Substitutions in a minibinder against a Streptomyces DUF1877 protein

The target was a DUF1877 family protein from an unclassified Streptomyces, or possibly one domain of it.

Target sequence: MSIIVEFFAAPDDASAARVLRTGPRRAFESLSFGNVDPEGAVIEWECLLSGGNFEELVEATEPRIIAGQNDDGCVVFAISPRLSATLAEAERSELEDSAVAWSVRHAEGREVMDAEIASVILGDLAALVASARGQGQGVYCWVA

Starting minibinder sequence: SEESEVEEFLVLLRRLARGSESAARLLKKRMRKFGYSPEEARRVLRKLKSLAERLSRNEDEWERFERRFAGRSLDEALRDAEAYANALSR

Predicted structure:
């Protein structure tokens, strides 16, 4: 299963929702990744960075769907305020440790992920989130 | 780990009972990883939603349901949950 994943900063849900059919790259600062399941990953990242477990954190970190339908392909969801704060506040070493742990969890789940790729993803995402927060914007994800 | 996958499944099922669209999408993606077709995943998801809504009315029933999956793999849990839902769909 190949999917396209783009995280992006936008001023509000309405503007973010408008990218549903075309993606965010022409309108917004964005990051593109492949072979990531972002709806699950955002919960995993909070668990790894905060040290909590899935049950404790899922309600606070699960993505909020703002555009798209179950089976129509594309979706736009908002990153939780909790995860945004966690990513913006994380130190470089915390992000790197979490990337290694995230890559190991994928190996146990029979998905192969390079720890260096995981580190790039988390580092770039943290930078996007910090920038968005400084501009009073939210962070969203487009999945195609 | 397999234990955490079943625990996560049960948490998502509770969220599904409360109408979480993200829980529905996450559950469908997990079914797809085990080889369910898109049509099978949608069908099973509808059954799981009905089951979860029914179980949400009684915490004792919910706890008994959860105990069925102790020591099981996620694949076994999905199959057992569908069978349980079929038995209750009448």

All structures here were computed, and every reported effect rests on a prediction of the interface rather than a measurement.

The first candidate made two substitutions in the binder, Ser20Leu in a loop and Arg30Lys in helix 2. The starting design could not be placed reliably on the target, so its residues had no contacts to assign. Predicted affinity was compromised, and the candidate's own placement was also uncertain.

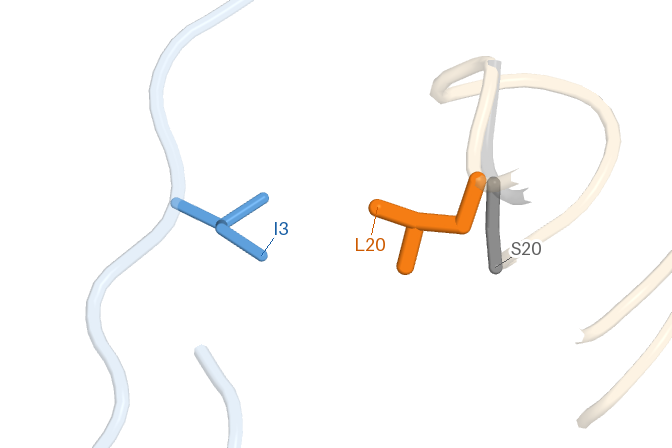
Ser20Leu is shown near target Ile3, with the old side chain gray, the new one orange and the target blue. Each close-up shows one of several predicted models, with close polar atoms joined by dashes; the discussion ignores those that don't recur across predictions.

The next candidate, also made from the starting design, combined Leu12Phe in helix 1 with Arg42His in helix 3. Its modelled grip on the target loosened. No dependable binding arrangement emerged to explain why.

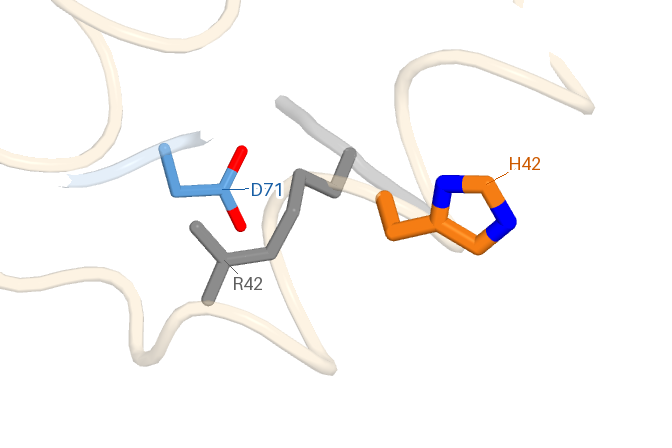
Arg42His is shown with target Asp71.

Leu12Tyr was then paired with Glu21Met, which removed a negative charge from helix 2. Swapped into the starting design, the pair impaired predicted binding. The binder's position again remained unresolved.

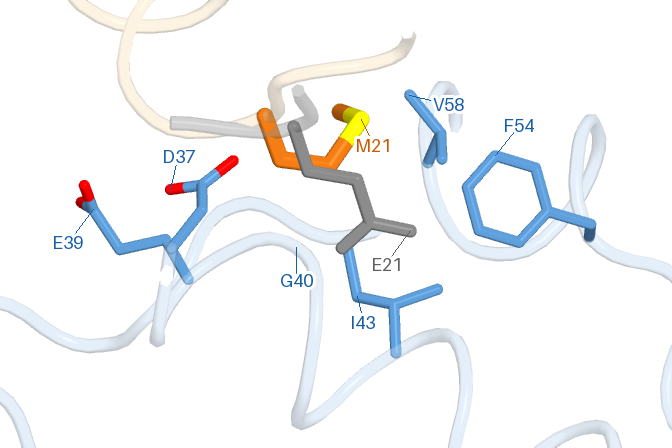
Glu21Met is shown with target residues including Glu39, Ile43 and Phe54.

Arg25Leu and Leu26Tyr changed adjacent positions in helix 2, removing a positive charge and adding an aromatic ring. The target was predicted to find this candidate a looser partner. Without a trustworthy complex, the loss could not be traced to either residue.

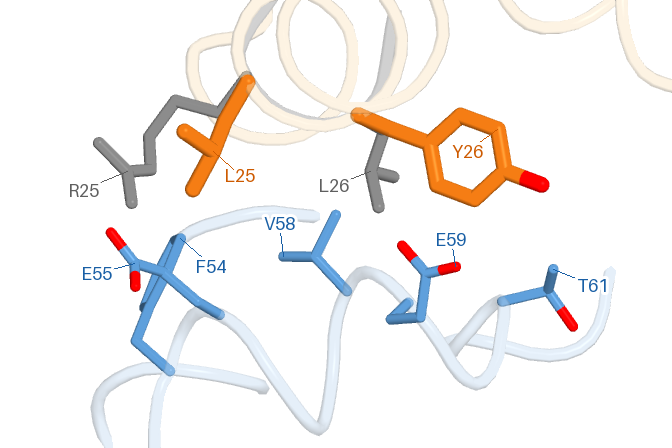
Arg25Leu and Leu26Tyr are shown with target Phe54, Glu55, Val58, Glu59 and Thr61.

Ser22Arg and Arg30Phe also both lay in helix 2. Computed affinity was lower, and there was still no clear binding site. The starting sequence remained the best design so far.

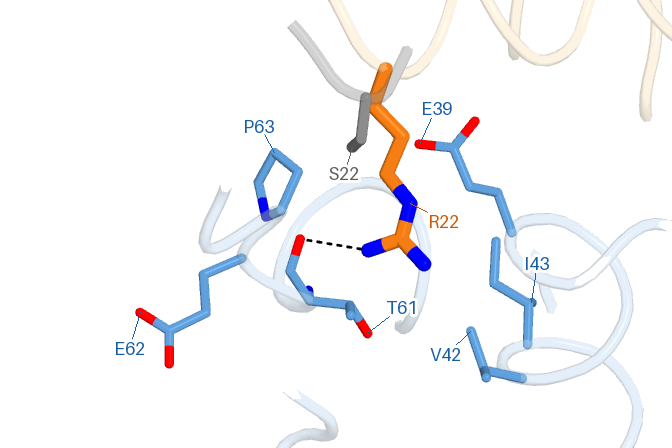
Ser22Arg is shown with target residues including Glu39, Thr61 and Glu62.

Ser20Asn put an amide in the loop between helices 1 and 2, while Pro38Arg added a positive charge to helix 3. Predicted affinity improved, and the binder now took up a defined position. Its Asn20 hydrogen-bonded to the backbone of target Val58, and its Arg38 formed a salt bridge with target Asp72. Either contact may have helped to anchor it. Both substitutions were carried forward.

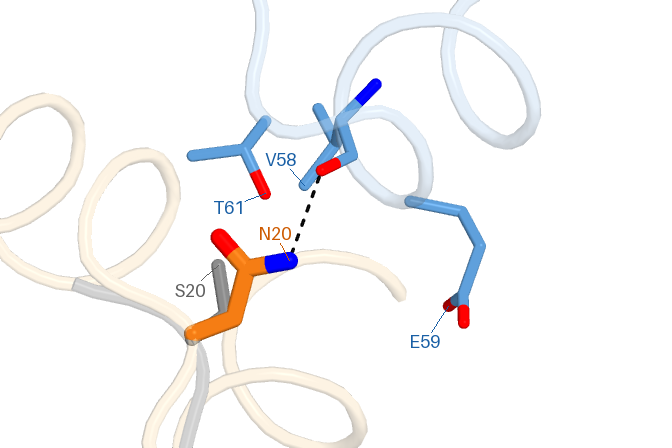
Ser20Asn is shown with target Val58, Glu59 and Thr61.

Asn20Asp altered the residue bonded to the backbone of target Val58, and Lys33Arg altered a helix 2 residue that grazed target His106 and Arg110. The modelled grip loosened greatly compared with the best design so far, and the defined placement was lost. Aspartate resembles asparagine in shape, but its charged side chain cannot donate a hydrogen bond to a backbone carbonyl. That was a plausible cause, although the two substitutions were not separated.

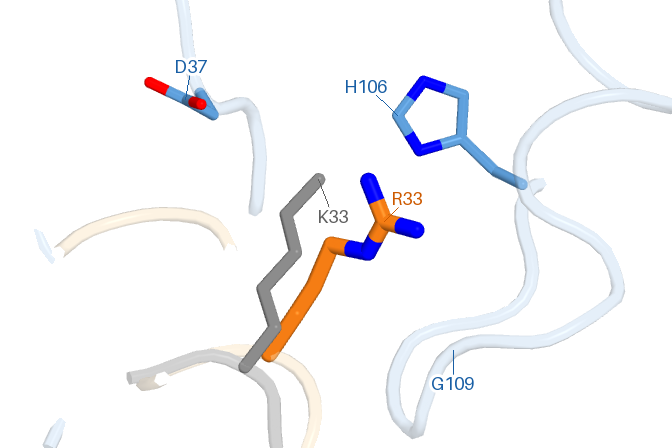
Lys33Arg is shown with target Asp37, His106 and Gly109.

Asn20His replaced the same hydrogen-bonding residue, alongside Asp75Gln at a helix 5 position with no lasting target contact. Introduced into the best design so far, they severely impaired predicted binding and left no reliable complex. Histidine can donate a hydrogen bond, so if position 20 was responsible, the size and geometry of the donor probably mattered too.

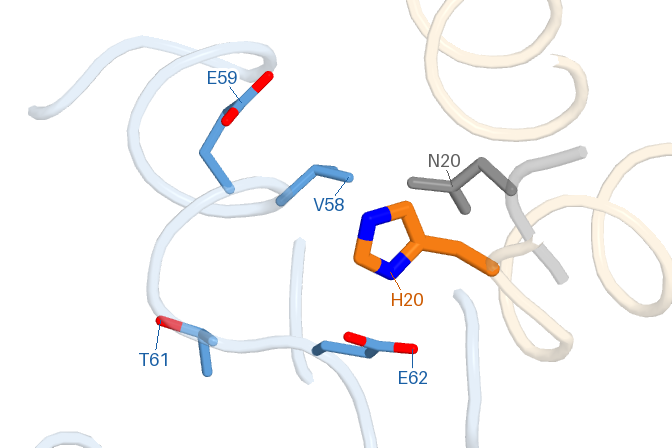
Asn20His is shown with target Val58, Glu59, Thr61 and Glu62.

Ser1Asn and Ser22Asp came next. The backbone of binder Ser1 had hydrogen-bonded to target Glu108, while binder Ser22 had rested against target Thr61 and bonded to the backbone of target Glu62. The candidate was predicted to be a far looser partner, with no settled position. A negative charge at position 22 may have been poorly tolerated so close to the target's backbone and acidic side chains.

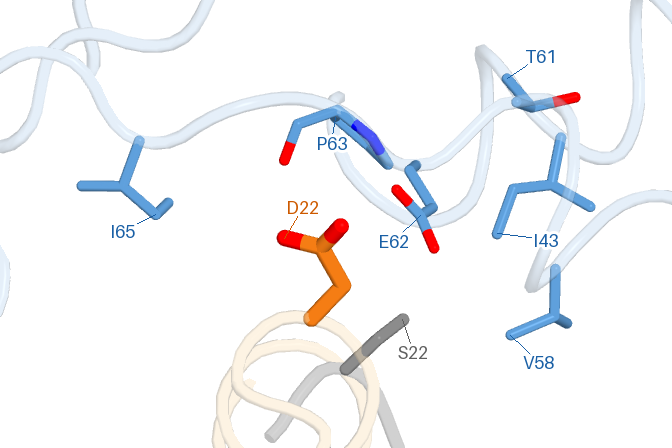
Ser22Asp is shown with target residues including Thr61, Glu62 and Pro63.

Ser1Tyr changed the terminal residue bonded to target Glu108, and Arg30Gln removed a positive charge lying near target Arg105. Computed affinity was similar to that of the best design so far, and neither was kept. The tyrosine lay against target Glu44, Cys47, Leu48 and Arg105, hydrogen-bonding to the last. The glutamine made no persistent contact, and binder Arg38 gained contact with target Asp71. The added contacts brought no evident benefit, perhaps because pinning down a flexible chain end has a cost.

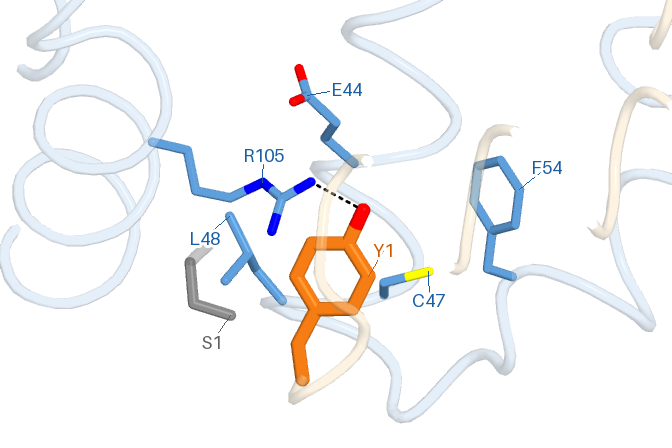
Ser1Tyr is shown with target Glu44, Cys47, Leu48, Phe54 and Arg105.

Glu8Trp was combined with Phe34Glu. In helix 1, binder Glu8 had packed against target Phe54 and formed a salt bridge with target Arg105; in helix 2, binder Phe34 had leaned on target Arg110. The predicted grip loosened sharply, and the binder could no longer be placed with confidence. The lost charge pair, the bulk of tryptophan or the missing phenylalanine ring could each have contributed.

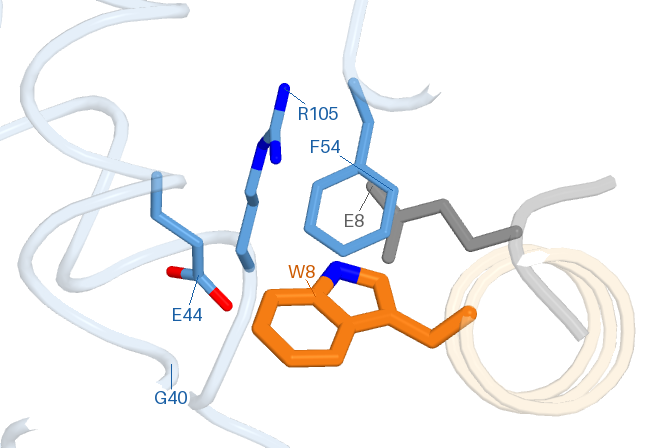
Glu8Trp is shown with target Gly40, Glu44, Phe54 and Arg105.

Leu12Phe enlarged a residue nestled against target Phe54 and Val58, while Lys33Glu reversed a charge at the fringe of target His106 and Arg110. Together they greatly impaired modelled binding, leaving the placement uncertain. Every candidate with an aromatic ring at binder position 12 had fared worse, which suggested limited room there, though each had carried a second substitution.

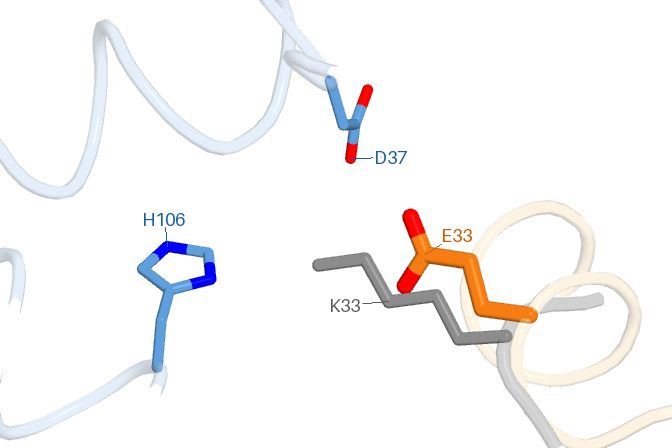
Lys33Glu is shown with target Asp37 and His106.

Glu5Ser shortened a helix 1 residue that only brushed target Arg105, and Leu12Met revisited the contact with target Phe54 and Val58. The target was expected to find this an essentially unchanged partner, and the pair was not retained. The serine hydrogen-bonded to target Glu108, while the methionine touched only target Phe54. A flexible hydrophobic chain seemed tolerable here, although a gain and a loss might have cancelled.

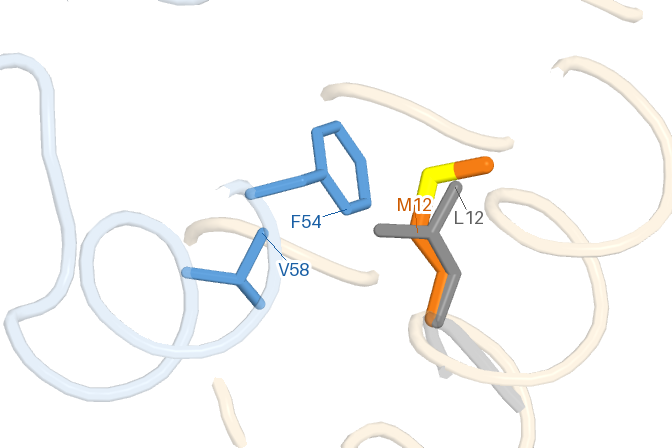
Leu12Met is shown with target Phe54 and Val58.

Arg42Pro replaced a helix 3 residue salt-bridged to target Asp72, and Asp75Ser changed one with no regular partner on the target. Predicted affinity was similar, so the best design so far stood. Neither new residue held a target contact. The bridge therefore appeared dispensable, possibly because binder Arg38 could pair with the same aspartate.

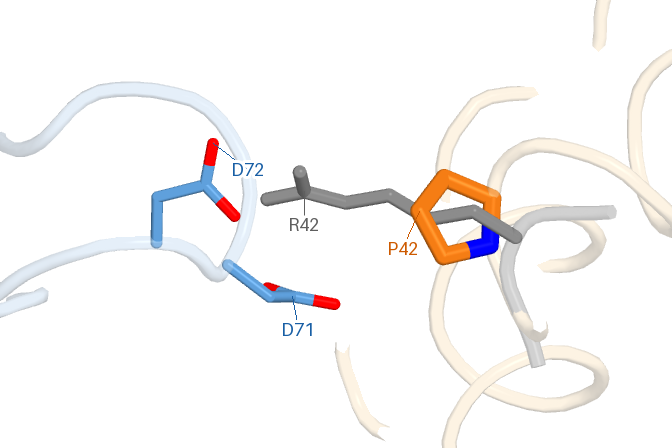
Arg42Pro is shown with target Asp71 and Asp72.

Glu21Arg and Ser22Pro changed the beginning of helix 2. The glutamate had made no stable contact, whereas the serine had touched target Thr61 and bonded to the backbone of target Glu62. Predicted affinity improved greatly. Binder Arg21 lay against target Ile65 and hydrogen-bonded to the backbone of target Gly68, and binder Pro22 fitted against target Thr61, Glu62, Pro63 and Ile65.

Elsewhere, binder Val11 gained packing with target Val58, and binder Asn20 with target Thr61. Binder Arg25 shifted from target Ile65 to Glu39, and binder Arg15 lost its packing against target Glu55. Proline often suits the first turn of a helix and may have supplied a rigid nonpolar surface, while arginine probably suited this acidic region better than glutamate. Their separate shares were unknown, and both were carried forward.

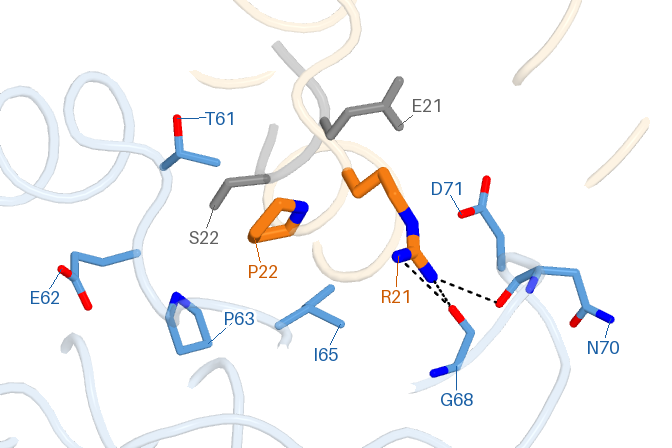
Glu21Arg and Ser22Pro are shown with target residues including Thr61, Pro63, Ile65 and Gly68.

Leu13Val in helix 1 was paired with Phe34Asn in helix 2. In the best design so far, neither old residue consistently touched the target. The modelled grip tightened, and both substitutions were kept. The new residues made no consistent contact either, so the interface offered no direct explanation.

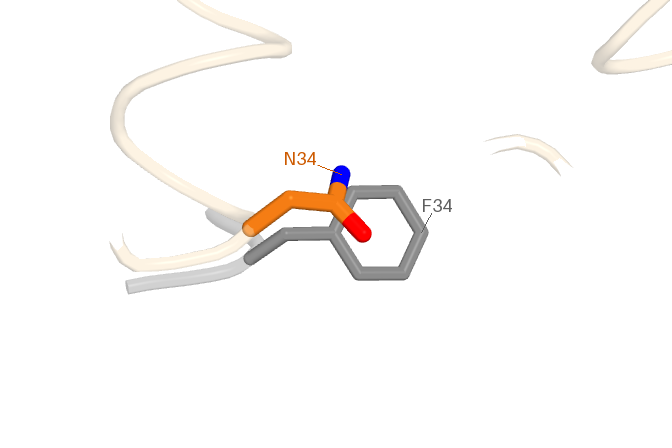
Phe34Asn is shown, with no target residue near enough to draw.

Glu8Arg reversed the charge of a residue resting on target Phe54, and Arg42Lys changed one salt-bridged to target Asp72. Swapped into the best design so far, they impaired predicted binding and were dropped. The lysine preserved the bridge. The arginine still touched target Phe54 and gained a bridge to target Glu44, but sat near target Arg105. Binder Glu2 also came close to target Glu108, and binder Leu26 moved from target Phe54 to Glu39. Repulsion between like charges and lost hydrophobic packing may have outweighed the new bridge.

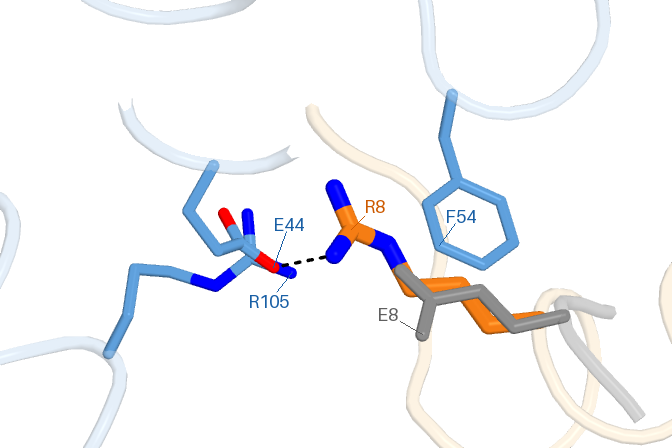
Glu8Arg is shown with target Glu44, Phe54 and Arg105.

Val11Ile enlarged a helix 1 residue packed against target Phe54, Glu55 and Val58, and Lys33Arg changed one that just reached target Arg110. The candidate was predicted to be about as tight a partner as before and was not adopted. The isoleucine kept the same neighbours, and the arginine formed a salt bridge with target Asp37, perhaps too exposed to water to add much. The tolerance of Lys33Arg here suggested that Asn20Asp had driven their earlier joint loss, although the surrounding sequence differed.

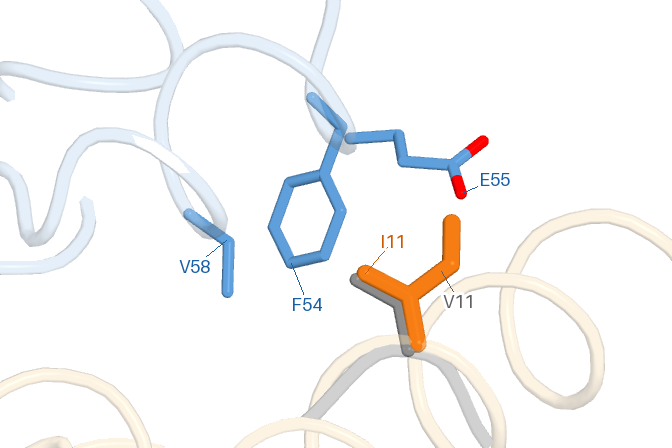
Val11Ile is shown with target Phe54, Glu55 and Val58.

The best design overall carried Leu13Val, Ser20Asn, Glu21Arg, Ser22Pro, Phe34Asn and Pro38Arg. It had a confidently modelled interface and was predicted to bind far better than the starting design.

Final sequence: SEESEVEEFLVLVRRLARGNRPAARLLKKRMRKNGYSREEARRVLRKLKSLAERLSRNEDEWERFERRFAGRSLDEALRDAEAYANALSR

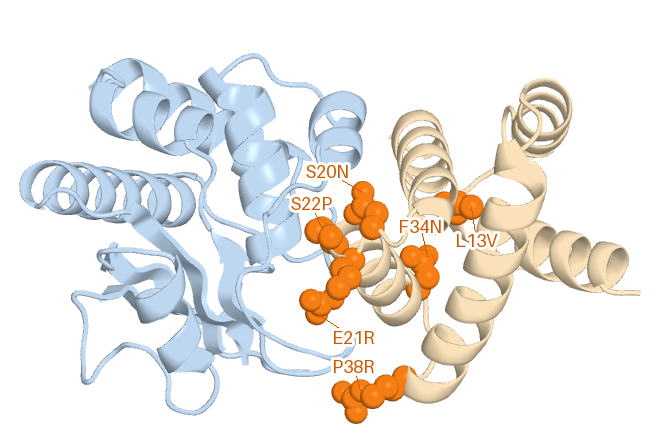
The final complex is shown with the target pale blue, the binder pale orange and the side chains that differ from the start as orange spheres.

Against this target, the predictions favored a small hydrophobic patch bordered by positive charges. Binder Val11, Leu12 and Leu26 together covered target Phe54 and Val58, with binder Glu8 also against Phe54. Moderately sized aliphatic side chains suited positions 11 and 12. Beside this patch, the favored binder had asparagine at 20 and arginine at 21 to bond to the target's backbone, and proline at 22 to fit the target loop from Thr61 to Ile65.

Basic residues met the target's acidic surface. Binder Arg15 paired with target Glu55 and Glu59, and binder Arg18 with Glu59 too. Binder Arg25 and Lys29 paired with target Glu39, the lysine also reaching target Asp37, while binder Lys28 engaged target Asp71 and Asp72. The bridge from binder Arg42 seemed optional, and extra contacts from positions 1 and 33 brought no net predicted gain.

The predictions disfavored candidates with aromatic rings at binder position 12, tryptophan or arginine at 8, leucine, aspartate or histidine at 20, or a charged side chain at 22. Because substitutions always came in pairs, these preferences for single positions remained inferences.